# Designing an antibody Fv against a gammaproteobacterial cytoplasmic protein

The target was a cytoplasmic protein from Gammaproteobacteria: MPDYGEKKEQPVADRFLEIPWDALETDILHALVEEFVSREGTDYGSVELSLAEKAEQVISGVKNKRYVILFDQEMQSCHVADKNNWDDSVKRGL

The starting Fv, numbered sequentially along each chain, was: VH: EVQLVESGGGLVQPGGSLRLSCAASGYTDDYGSFHWVRQAPGKGLEWVARVWSSDGSASYNQKFKGRFTLSVDNSKNTAYLQMNSLRAEDTAVYYCAREVPDWWGQGTLVTVSS VL: DIQMTQSPSSLSASVGDRVTITCRSSQSLLDSNGQNYLHWYQQKPGKAPKLLIYTADFLVSGVPSRFSGSGSGTDFTLTISSLQPEDFATYFCSQLFDSTYTFGQGTKVEIK

Modelled complex:
Amino acid sequence: MPDYGEKKEQPVADRFLEIPWDALETDILHALVEEFVSREGTDYGSVELSLAEKAEQVISGVKNKRYVILFDQEMQSCHVADKNNWDDSVKRGL
Amino acid sequence: EVQLVESGGGLVQPGGSLRLSCAASGYTDDYGSFHWVRQAPGKGLEWVARVWSSDGSASYNQKFKGRFTLSVDNSKNTAYLQMNSLRAEDTAVYYCAREVPDWWGQGTLVTVSS
Amino acid sequence: DIQMTQSPSSLSASVGDRVTITCRSSQSLLDSNGQNYLHWYQQKPGKAPKLLIYTADFLVSGVPSRFSGSGSGTDFTLTISSLQPEDFATYFCSQLFDSTYTFGQGTKVEIK
């Protein structure tokens, strides 16, 4: 049998560590959230929430468990992720 | 754990002024916003104003424009609502809240009566 | 200005009943990212409001699973699948869209 299955033996739960939001320094949390908002949202000319308002919503979402903070042990960096997407990834072993 | 404590409510005559305070504890960042939301006796909730902790900019319900001024002192993690030219219809419990809002204080009663 | 209209204004129900409360906004609350900026609050007499549902359908951590939210755009629903004694309260929907806040007028849920 080829080793290709062995290369996939690291499920996402082994690579990423969930970090409690209140374990982060405030400036770090804010920077992660603003990066997330910039990646997911846009500066449309519509009557949408501003970047600051979207960031506030994401901060509240992190505190309310809509979003999680993940530490990538390979890249040694943190990022914000949707809780449901993360939970689905963990269940599938991806 | 976040806690919000309002103070400064009380009895005031029509035309008077009052300054409400909202002290936040449990974290010390300057991100997000403070809100004031009021509730007249037996009535629903009415948003008054929001101030951003980051730059002190504020937005107001047009109903109160010109009479109420909202500010923040980040060194004390405290928001202030300056209310001028008070009227009987301003009688309400005034709640402080943060962010969306998802954190609320216990409220402080303002009574405007002769 | 976005107007929020709740229905009904009040209702009487028994423990165990399924309760449905609706909220309608005068403008769509759906942003370009597919999120609805509508929240649901519970308020008991003499107490501050408590957040129940975040962004239309996300149940806040620690809120009992009998509460659920649904809807999109302009029409939203809060459902209590089996009413409990502690659920007799007033419920508000709210919106934060276009940097203004508006609350619905509230729905009082009373013991039948």
């Amino acid at each position: 049998m080829p080793d290709y299955g062995e290369k996939k033996e690291q499920p996402v739960a082994d690579r990423f560590l969930e970090i409690p939001w209140d374990a982060l320094e405030t400036d770090i949390l804010h920077a992660l959230v603003e990066e997330f908002v910039s990646r997911e949202g846009t500066d449309y000319g519509s009557v949408e929430l501003s970047l600051a308002e979207k960031a506030e919503q994401v901060i509240s979402g992190v505190k309310n468990k809509r979003y999680v903070i993940l530490f990538d042990q390979e890249m040694q960096s943190c990022h914000v992720a949707d809780k449901n997407n993360w939970d689905d990834s963990v269940k599938r072993g991806l | 754990e976040v806690q919000l404590v309002e103070s400064g409510g009380g009895l005031v005559q029509p035309g008077g002024s009052l300054r409400l305070s909202c002290a936040a504890s449990g974290y010390t960042d300057d991100y997000g916003s403070f809100h004031w939301v009021r509730q007249a006796p037996g009535k629903g909730l009415e948003w008054v104003a929001r101030v951003w902790s980051s730059d002190g900019s504020a937005s107001y319900n047009q109903k109160f424009k010109g009479r109420f001024t909202l500010s923040v002192d980040n060194s004390k993690n405290t928001a202030y609502l300056q209310m001028n030219s008070l009227r009987a219809e301003d009688t309400a419990v005034y709640y402080c809240a943060r962010e969306v809002p998802d954190w609320w204080g216990q409220g402080t009663l303002v009574t405007v009566s002769s | 200005d976005i107007q929020m209209t709740q229905s009904p204004s009040s209702l009487s129900a028994s423990v165990g009943d399924r309760v449905t409360i609706t909220c309608r906004s005068s403008q769509s609350l759906l942003d370009s990212n597919g999120q609805n900026y509508l929240h649901w609050y519970q308020q008991k007499p003499g107490k501050a409001p408590k957040l129940l549902i975040y962004t239309a359908d996300f149940l806040v951590s620690g809120v009992p699973s009998r509460f659920s939210g649904s809807g999109s755009g302009t029409d939203f629903t809060l459902t209590i699948s089996s009413l409990q004694p502690e659920d007799f309260a007033t419920y508000f929907c709210s919106q934060l869209f276009d940097s203004t806040y508006t609350f619905g007028q509230g729905t009082k849920v009373e013991i039948k």

All structures and effects on binding described here are computed estimates that have not been tested experimentally.

## VH Asp102Glu, VL Asn33Ser and VL Phe58Pro

Together, VH aspartate 102 to glutamate, VL asparagine 33 to serine and VL phenylalanine 58 to proline pushed predicted binding downward. VH Asp102 had hydrogen-bonded to target Ser60 and Asn64, VL Phe58 had rested against target Lys65 and Arg66, and VL Asn33 had been peripheral. The variant could not be placed reliably, so the starting Fv remained the working design.

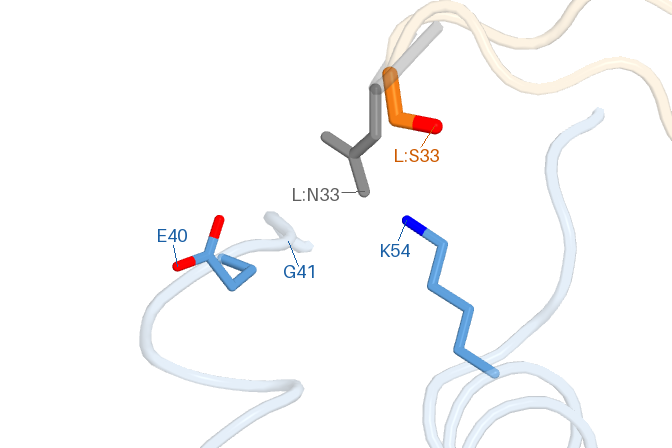
VL Asn33Ser on the earlier pose near target Glu40, Gly41 and Lys54, with the old side chain gray, the new one orange and target residues blue. Only one of the repeated predictions is pictured each time, with dashes for its possible hydrogen bonds; the text follows the consensus of the predictions, so the two can differ.

## VH Gly32Pro and VL Tyr37Thr

With VH glycine 32 to proline and VL tyrosine 37 to threonine, the Fv was predicted to bind less readily. VH Gly32 had grazed target Glu56, and VL Tyr37 had covered target Leu49 and Gln57. No dependable pose emerged, but proline may have strained CDR-H1, or threonine may have been too short.

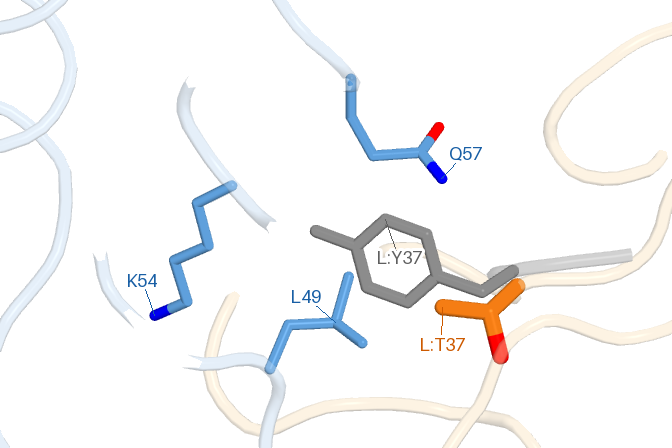
VL Tyr37Thr on the earlier pose, with target Leu49, Lys54 and Gln57.

## VH Asp102Glu and VL Asp98Tyr

Binding was modeled for VH aspartate 102 to glutamate with VL aspartate 98 to tyrosine, which neither helped nor hurt. In a shifted pose, VH Glu102 kept the hydrogen bond to target Asn64 but lost the one to Ser60. VL Tyr98 lay against target Val47, as aspartate had. The working design was unchanged.

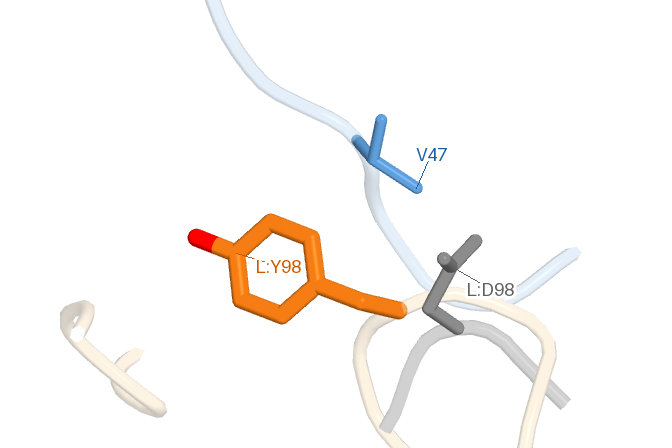
VL Asp98Tyr beside target Val47.

## VH Tyr31Arg and VH Gly32Glu

Introducing VH tyrosine 31 to arginine and VH glycine 32 to glutamate gave a decline in predicted binding. VH Tyr31 had nestled against the target's helical His30, Ala55 and Ile59. The new pose was uncertain, though a carboxylate beside target Glu56 could have been repelled.

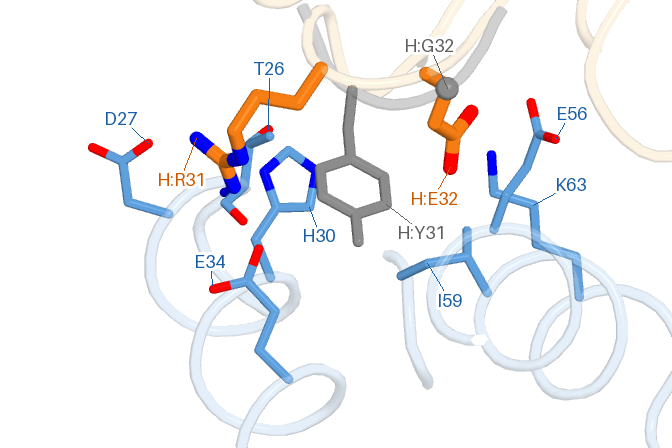
VH Tyr31Arg and Gly32Glu on the earlier pose, near target His30, Glu56 and Ile59.

## VH Tyr31Phe, VL Phe97Arg and VL Asp98Tyr

Combining VH tyrosine 31 to phenylalanine, VL phenylalanine 97 to arginine and VL aspartate 98 to tyrosine drove predicted binding down, leaving no trustworthy pose. Both VL residues had contacted target Val47. Since VL Tyr98 had been tolerated earlier, suspicion fell on the lost VH hydroxyl or the new charge beside that nonpolar valine.

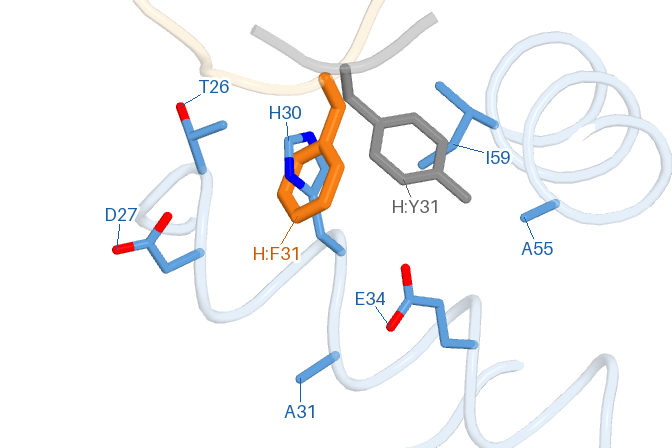
VH Tyr31Phe on the earlier pose, near target His30, Ala55 and Ile59.

## VH Gly32Thr and VL Ser99Lys

Carrying VH glycine 32 to threonine and VL serine 99 to lysine, the Fv was expected to bind more readily. VH Thr32 filled space against target Glu56 and Ile59, while neighboring VH Tyr31 left Ala55 and Ile59. VL Lys99 gave up serine's hydrogen bond to target Glu53 and found no stable partner. Threonine's packing or lysine's charge near an acidic surface could have explained the gain. This became the working design.

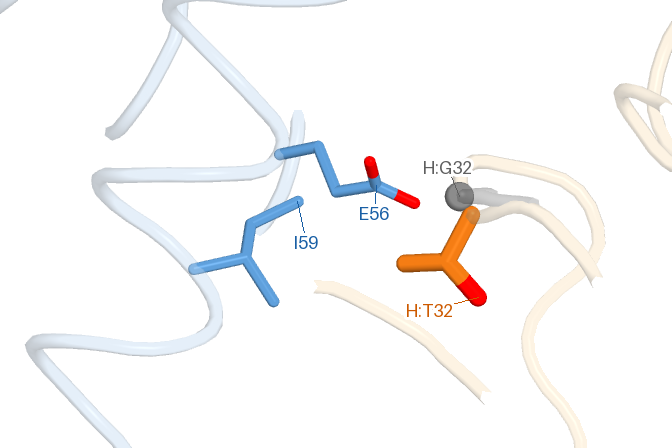
VH Gly32Thr with target Glu56 and Ile59.

## VH Thr28Val and VH Trp52Asp

VH threonine 28 to valine with VH tryptophan 52 to aspartate hurt modeled binding. VH Thr28 had only brushed target Thr26, whereas VH Trp52 had lain across target Ala52, Glu53 and Glu56. The variant's placement was unreliable, but trading that broad ring for a negative charge beside two glutamates seemed the likelier cause.

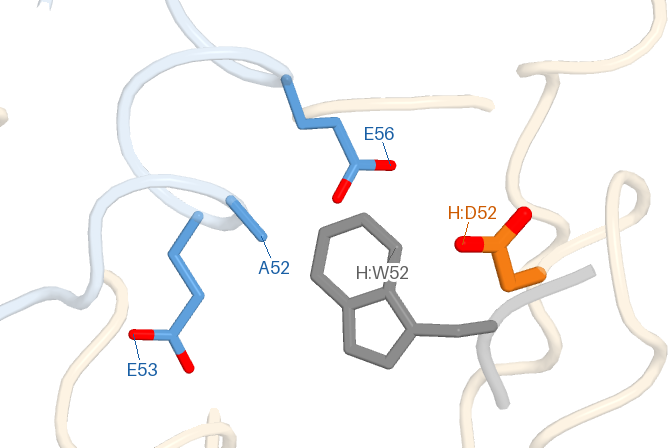
VH Trp52Asp with target Ala52, Glu53 and Glu56.

## VH Tyr31Trp, VH Ser33Gln and VL Tyr37Phe

Introducing VH tyrosine 31 to tryptophan, VH serine 33 to glutamine and VL tyrosine 37 to phenylalanine brought a steep predicted decline. VH Tyr31 had been hydrogen-bonded to target Asp27, VH Ser33 had held target Glu56 through backbone and side chain, and VL Tyr37 had contacted target Gln57. Without a credible pose, crowding in CDR-H1 remained only a plausible explanation.

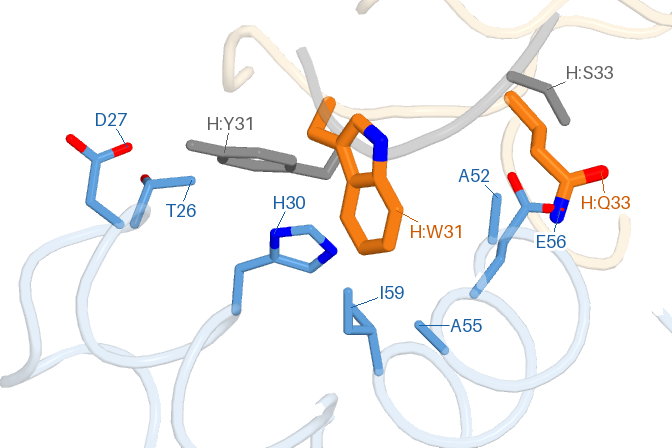
VH Tyr31Trp and Ser33Gln on the earlier pose, near target Asp27, His30 and Glu56.

## VH Trp52Ile and VL Phe58Ala

VH tryptophan 52 to isoleucine and VL phenylalanine 58 to alanine left predicted binding essentially where it was. VH Ile52 still met target Ala52 and Glu53 but no longer Glu56, and VL Ala58 only skimmed target Asn64 and Arg66. The Fv shifted, gaining hydrogen bonds from VH Asp29 to target His30 and VH Tyr31 to target Glu34, which perhaps compensated. Neither mutation was kept.

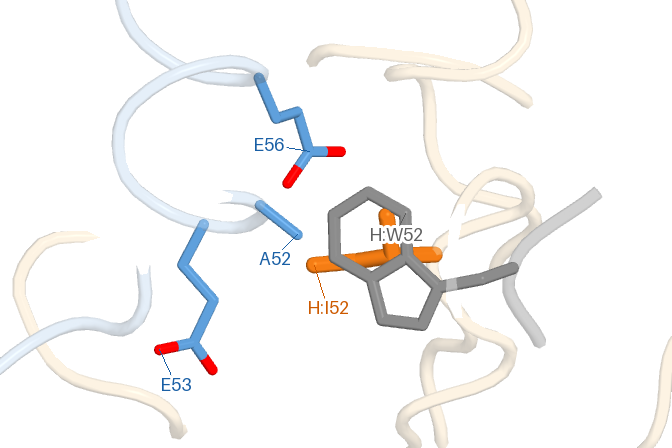
VH Trp52Ile with target Ala52, Glu53 and Glu56.

## VL Phe58Thr and VL Asp98Gly

With VL phenylalanine 58 to threonine and VL aspartate 98 to glycine, the Fv was predicted to bind less well and could not be positioned with confidence. VL Phe58 had spanned target Asn64 to Arg66, while VL Asp98 had lacked a persistent partner. Because alanine had been tolerated at VL 58, ring loss alone was an unconvincing explanation; glycine might have loosened CDR-L3.

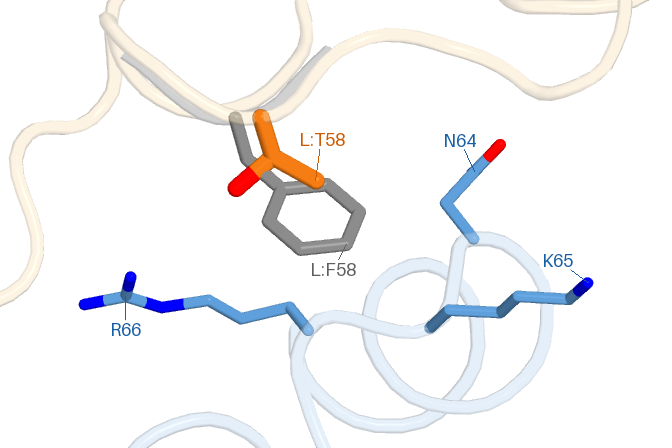
VL Phe58Thr with target Asn64, Lys65 and Arg66.

## VH Ser33Asn and VL Asp31His

Binding was computed for VH serine 33 to asparagine with VL aspartate 31 to histidine, which hurt it badly. VL Asp31 had scarcely reached target Tyr44. No pose was dependable, but this second large drop involving VH Ser33 suggested that its bonds to target Glu56 favored a small side chain.

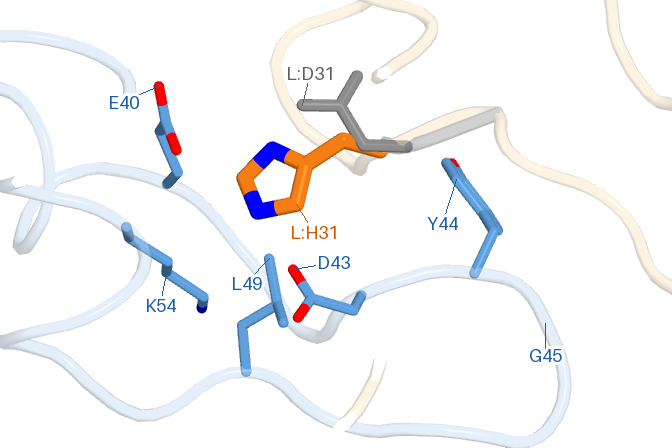
VL Asp31His near target Glu40, Asp43 and Tyr44.

## VH Tyr31Thr, VL Ser28Phe and VL Asp57Met

Introducing VH tyrosine 31 to threonine, VL serine 28 to phenylalanine and VL aspartate 57 to methionine produced a large predicted decline and an ill-defined complex. VL Ser28 had made glancing contact with target Gly45 and Ser46, as had VL Asp57 with target Arg66. Losing VH Tyr31's contacts with target Thr26, Asp27 and His30 may have mattered more.

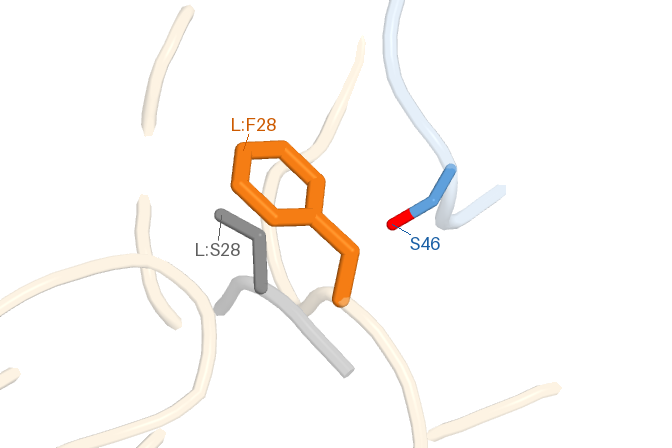
VL Ser28Phe beside target Ser46.

## VL Gln35Phe, VL Tyr37Gln and VL Val60Gln

Together, VL glutamine 35 to phenylalanine, VL tyrosine 37 to glutamine and VL valine 60 to glutamine pushed predicted binding sharply upward. VL Phe35 exchanged a hydrogen bond to target Arg66 for broad contact with Arg66 and the strand residues Tyr67, Ala81 and Asp82. VL Gln37 stayed against target Gln57 and added a hydrogen bond to Tyr67, while VL Gln60 turned a marginal contact with target Asn64 into a hydrogen bond.

The pose shifted, and VH Asp29 gained a salt bridge to target Lys63. Engaging the strands probably helped, although no mutation was isolated. All three entered the working design.

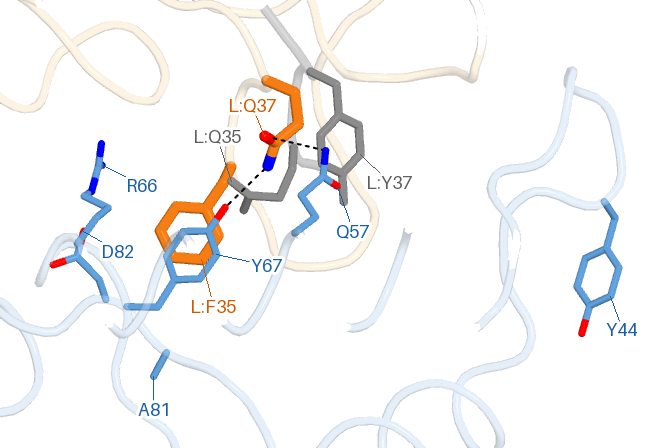
VL Gln35Phe and Tyr37Gln with target Gln57, Arg66, Tyr67, Ala81 and Asp82.

## VL Thr55Ile and VL Phe58Leu

Given VL threonine 55 to isoleucine and VL phenylalanine 58 to leucine, the Fv was expected to bind far less readily. VL Thr55 had hydrogen-bonded to target Arg66 through backbone and side chain, with VL Phe58 lying against that same loop. The new pose was unresolved, but isoleucine lacked the hydroxyl and plausibly disrupted this arrangement.

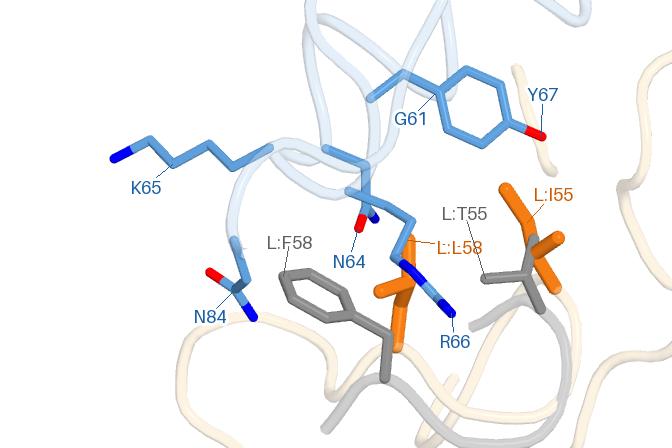
VL Thr55Ile and Phe58Leu on the earlier pose, near target Lys65 and Arg66.

## VH Asp102Phe and VL Leu96Asn

VH aspartate 102 to phenylalanine with VL leucine 96 to asparagine helped modeled binding. VH Asp102 had by then lost steady contact with the target, and phenylalanine covered its former partners, Ser60 and Asn64. VL Asn96 kept leucine's backbone hydrogen bond to target Gln57 and added one through its amide. Either could have contributed, and both were kept.

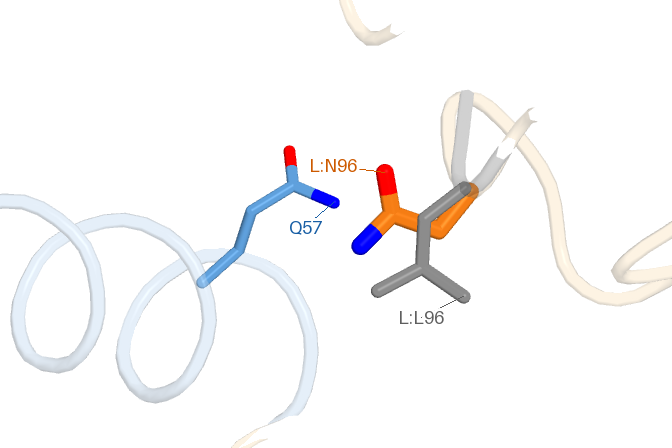
VL Leu96Asn with target Gln57.

## The resulting Fv

That last design was the best overall, with a confidently modeled interface and predicted binding far better than the start. It carried VH Thr32 and Phe102, and VL Phe35, Gln37, Gln60, Asn96 and Lys99.

Its sequence was: VH: EVQLVESGGGLVQPGGSLRLSCAASGYTDDYTSFHWVRQAPGKGLEWVARVWSSDGSASYNQKFKGRFTLSVDNSKNTAYLQMNSLRAEDTAVYYCAREVPFWWGQGTLVTVSS VL: DIQMTQSPSSLSASVGDRVTITCRSSQSLLDSNGFNQLHWYQQKPGKAPKLLIYTADFLQSGVPSRFSGSGSGTDFTLTISSLQPEDFATYFCSQNFDKTYTFGQGTKVEIK

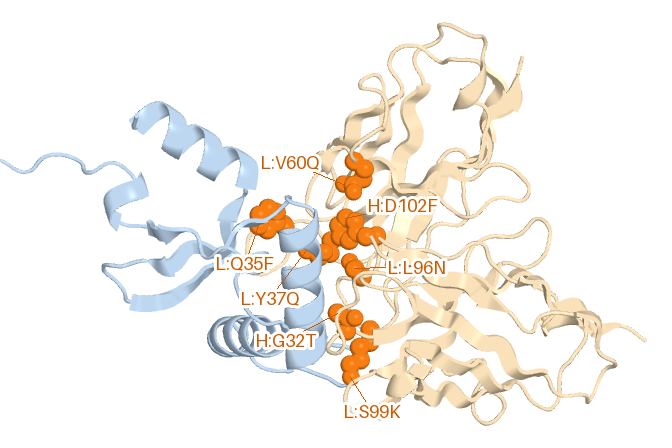
The whole complex, with the target pale blue, the Fv pale orange and side chains differing from the start as orange spheres.

## What this target wants from a binder

The predictions favored complementing the target helix from Ala52 to Asn64 along its length. Its Glu53 and Glu56 suited positive VH Arg50, small hydrogen-bonding VH Ser33 and a hydrophobic side chain at VH 52. Its Lys63 paired with acidic VH Asp29 and Glu99. Amides at VL 96 and 60 suited target Gln57 and Asn64, with an aromatic at VH 102 covering Ser60 and Asn64.

Beyond that helix, the models favored VH Tyr31 against target Thr26, Asp27 and His30, an aromatic at VL 35 on the strands, and VL Gln37 bonding to target Tyr67. Target Arg66 was held by the VL Thr55 hydroxyl and the VL Asp57 carboxylate.

The predictions argued against replacing VH Tyr31, enlarging VH Ser33, placing acids near target Glu53 and Glu56, or removing the VL Thr55 hydroxyl. Because every design changed several residues at once, these preferences remain inferences.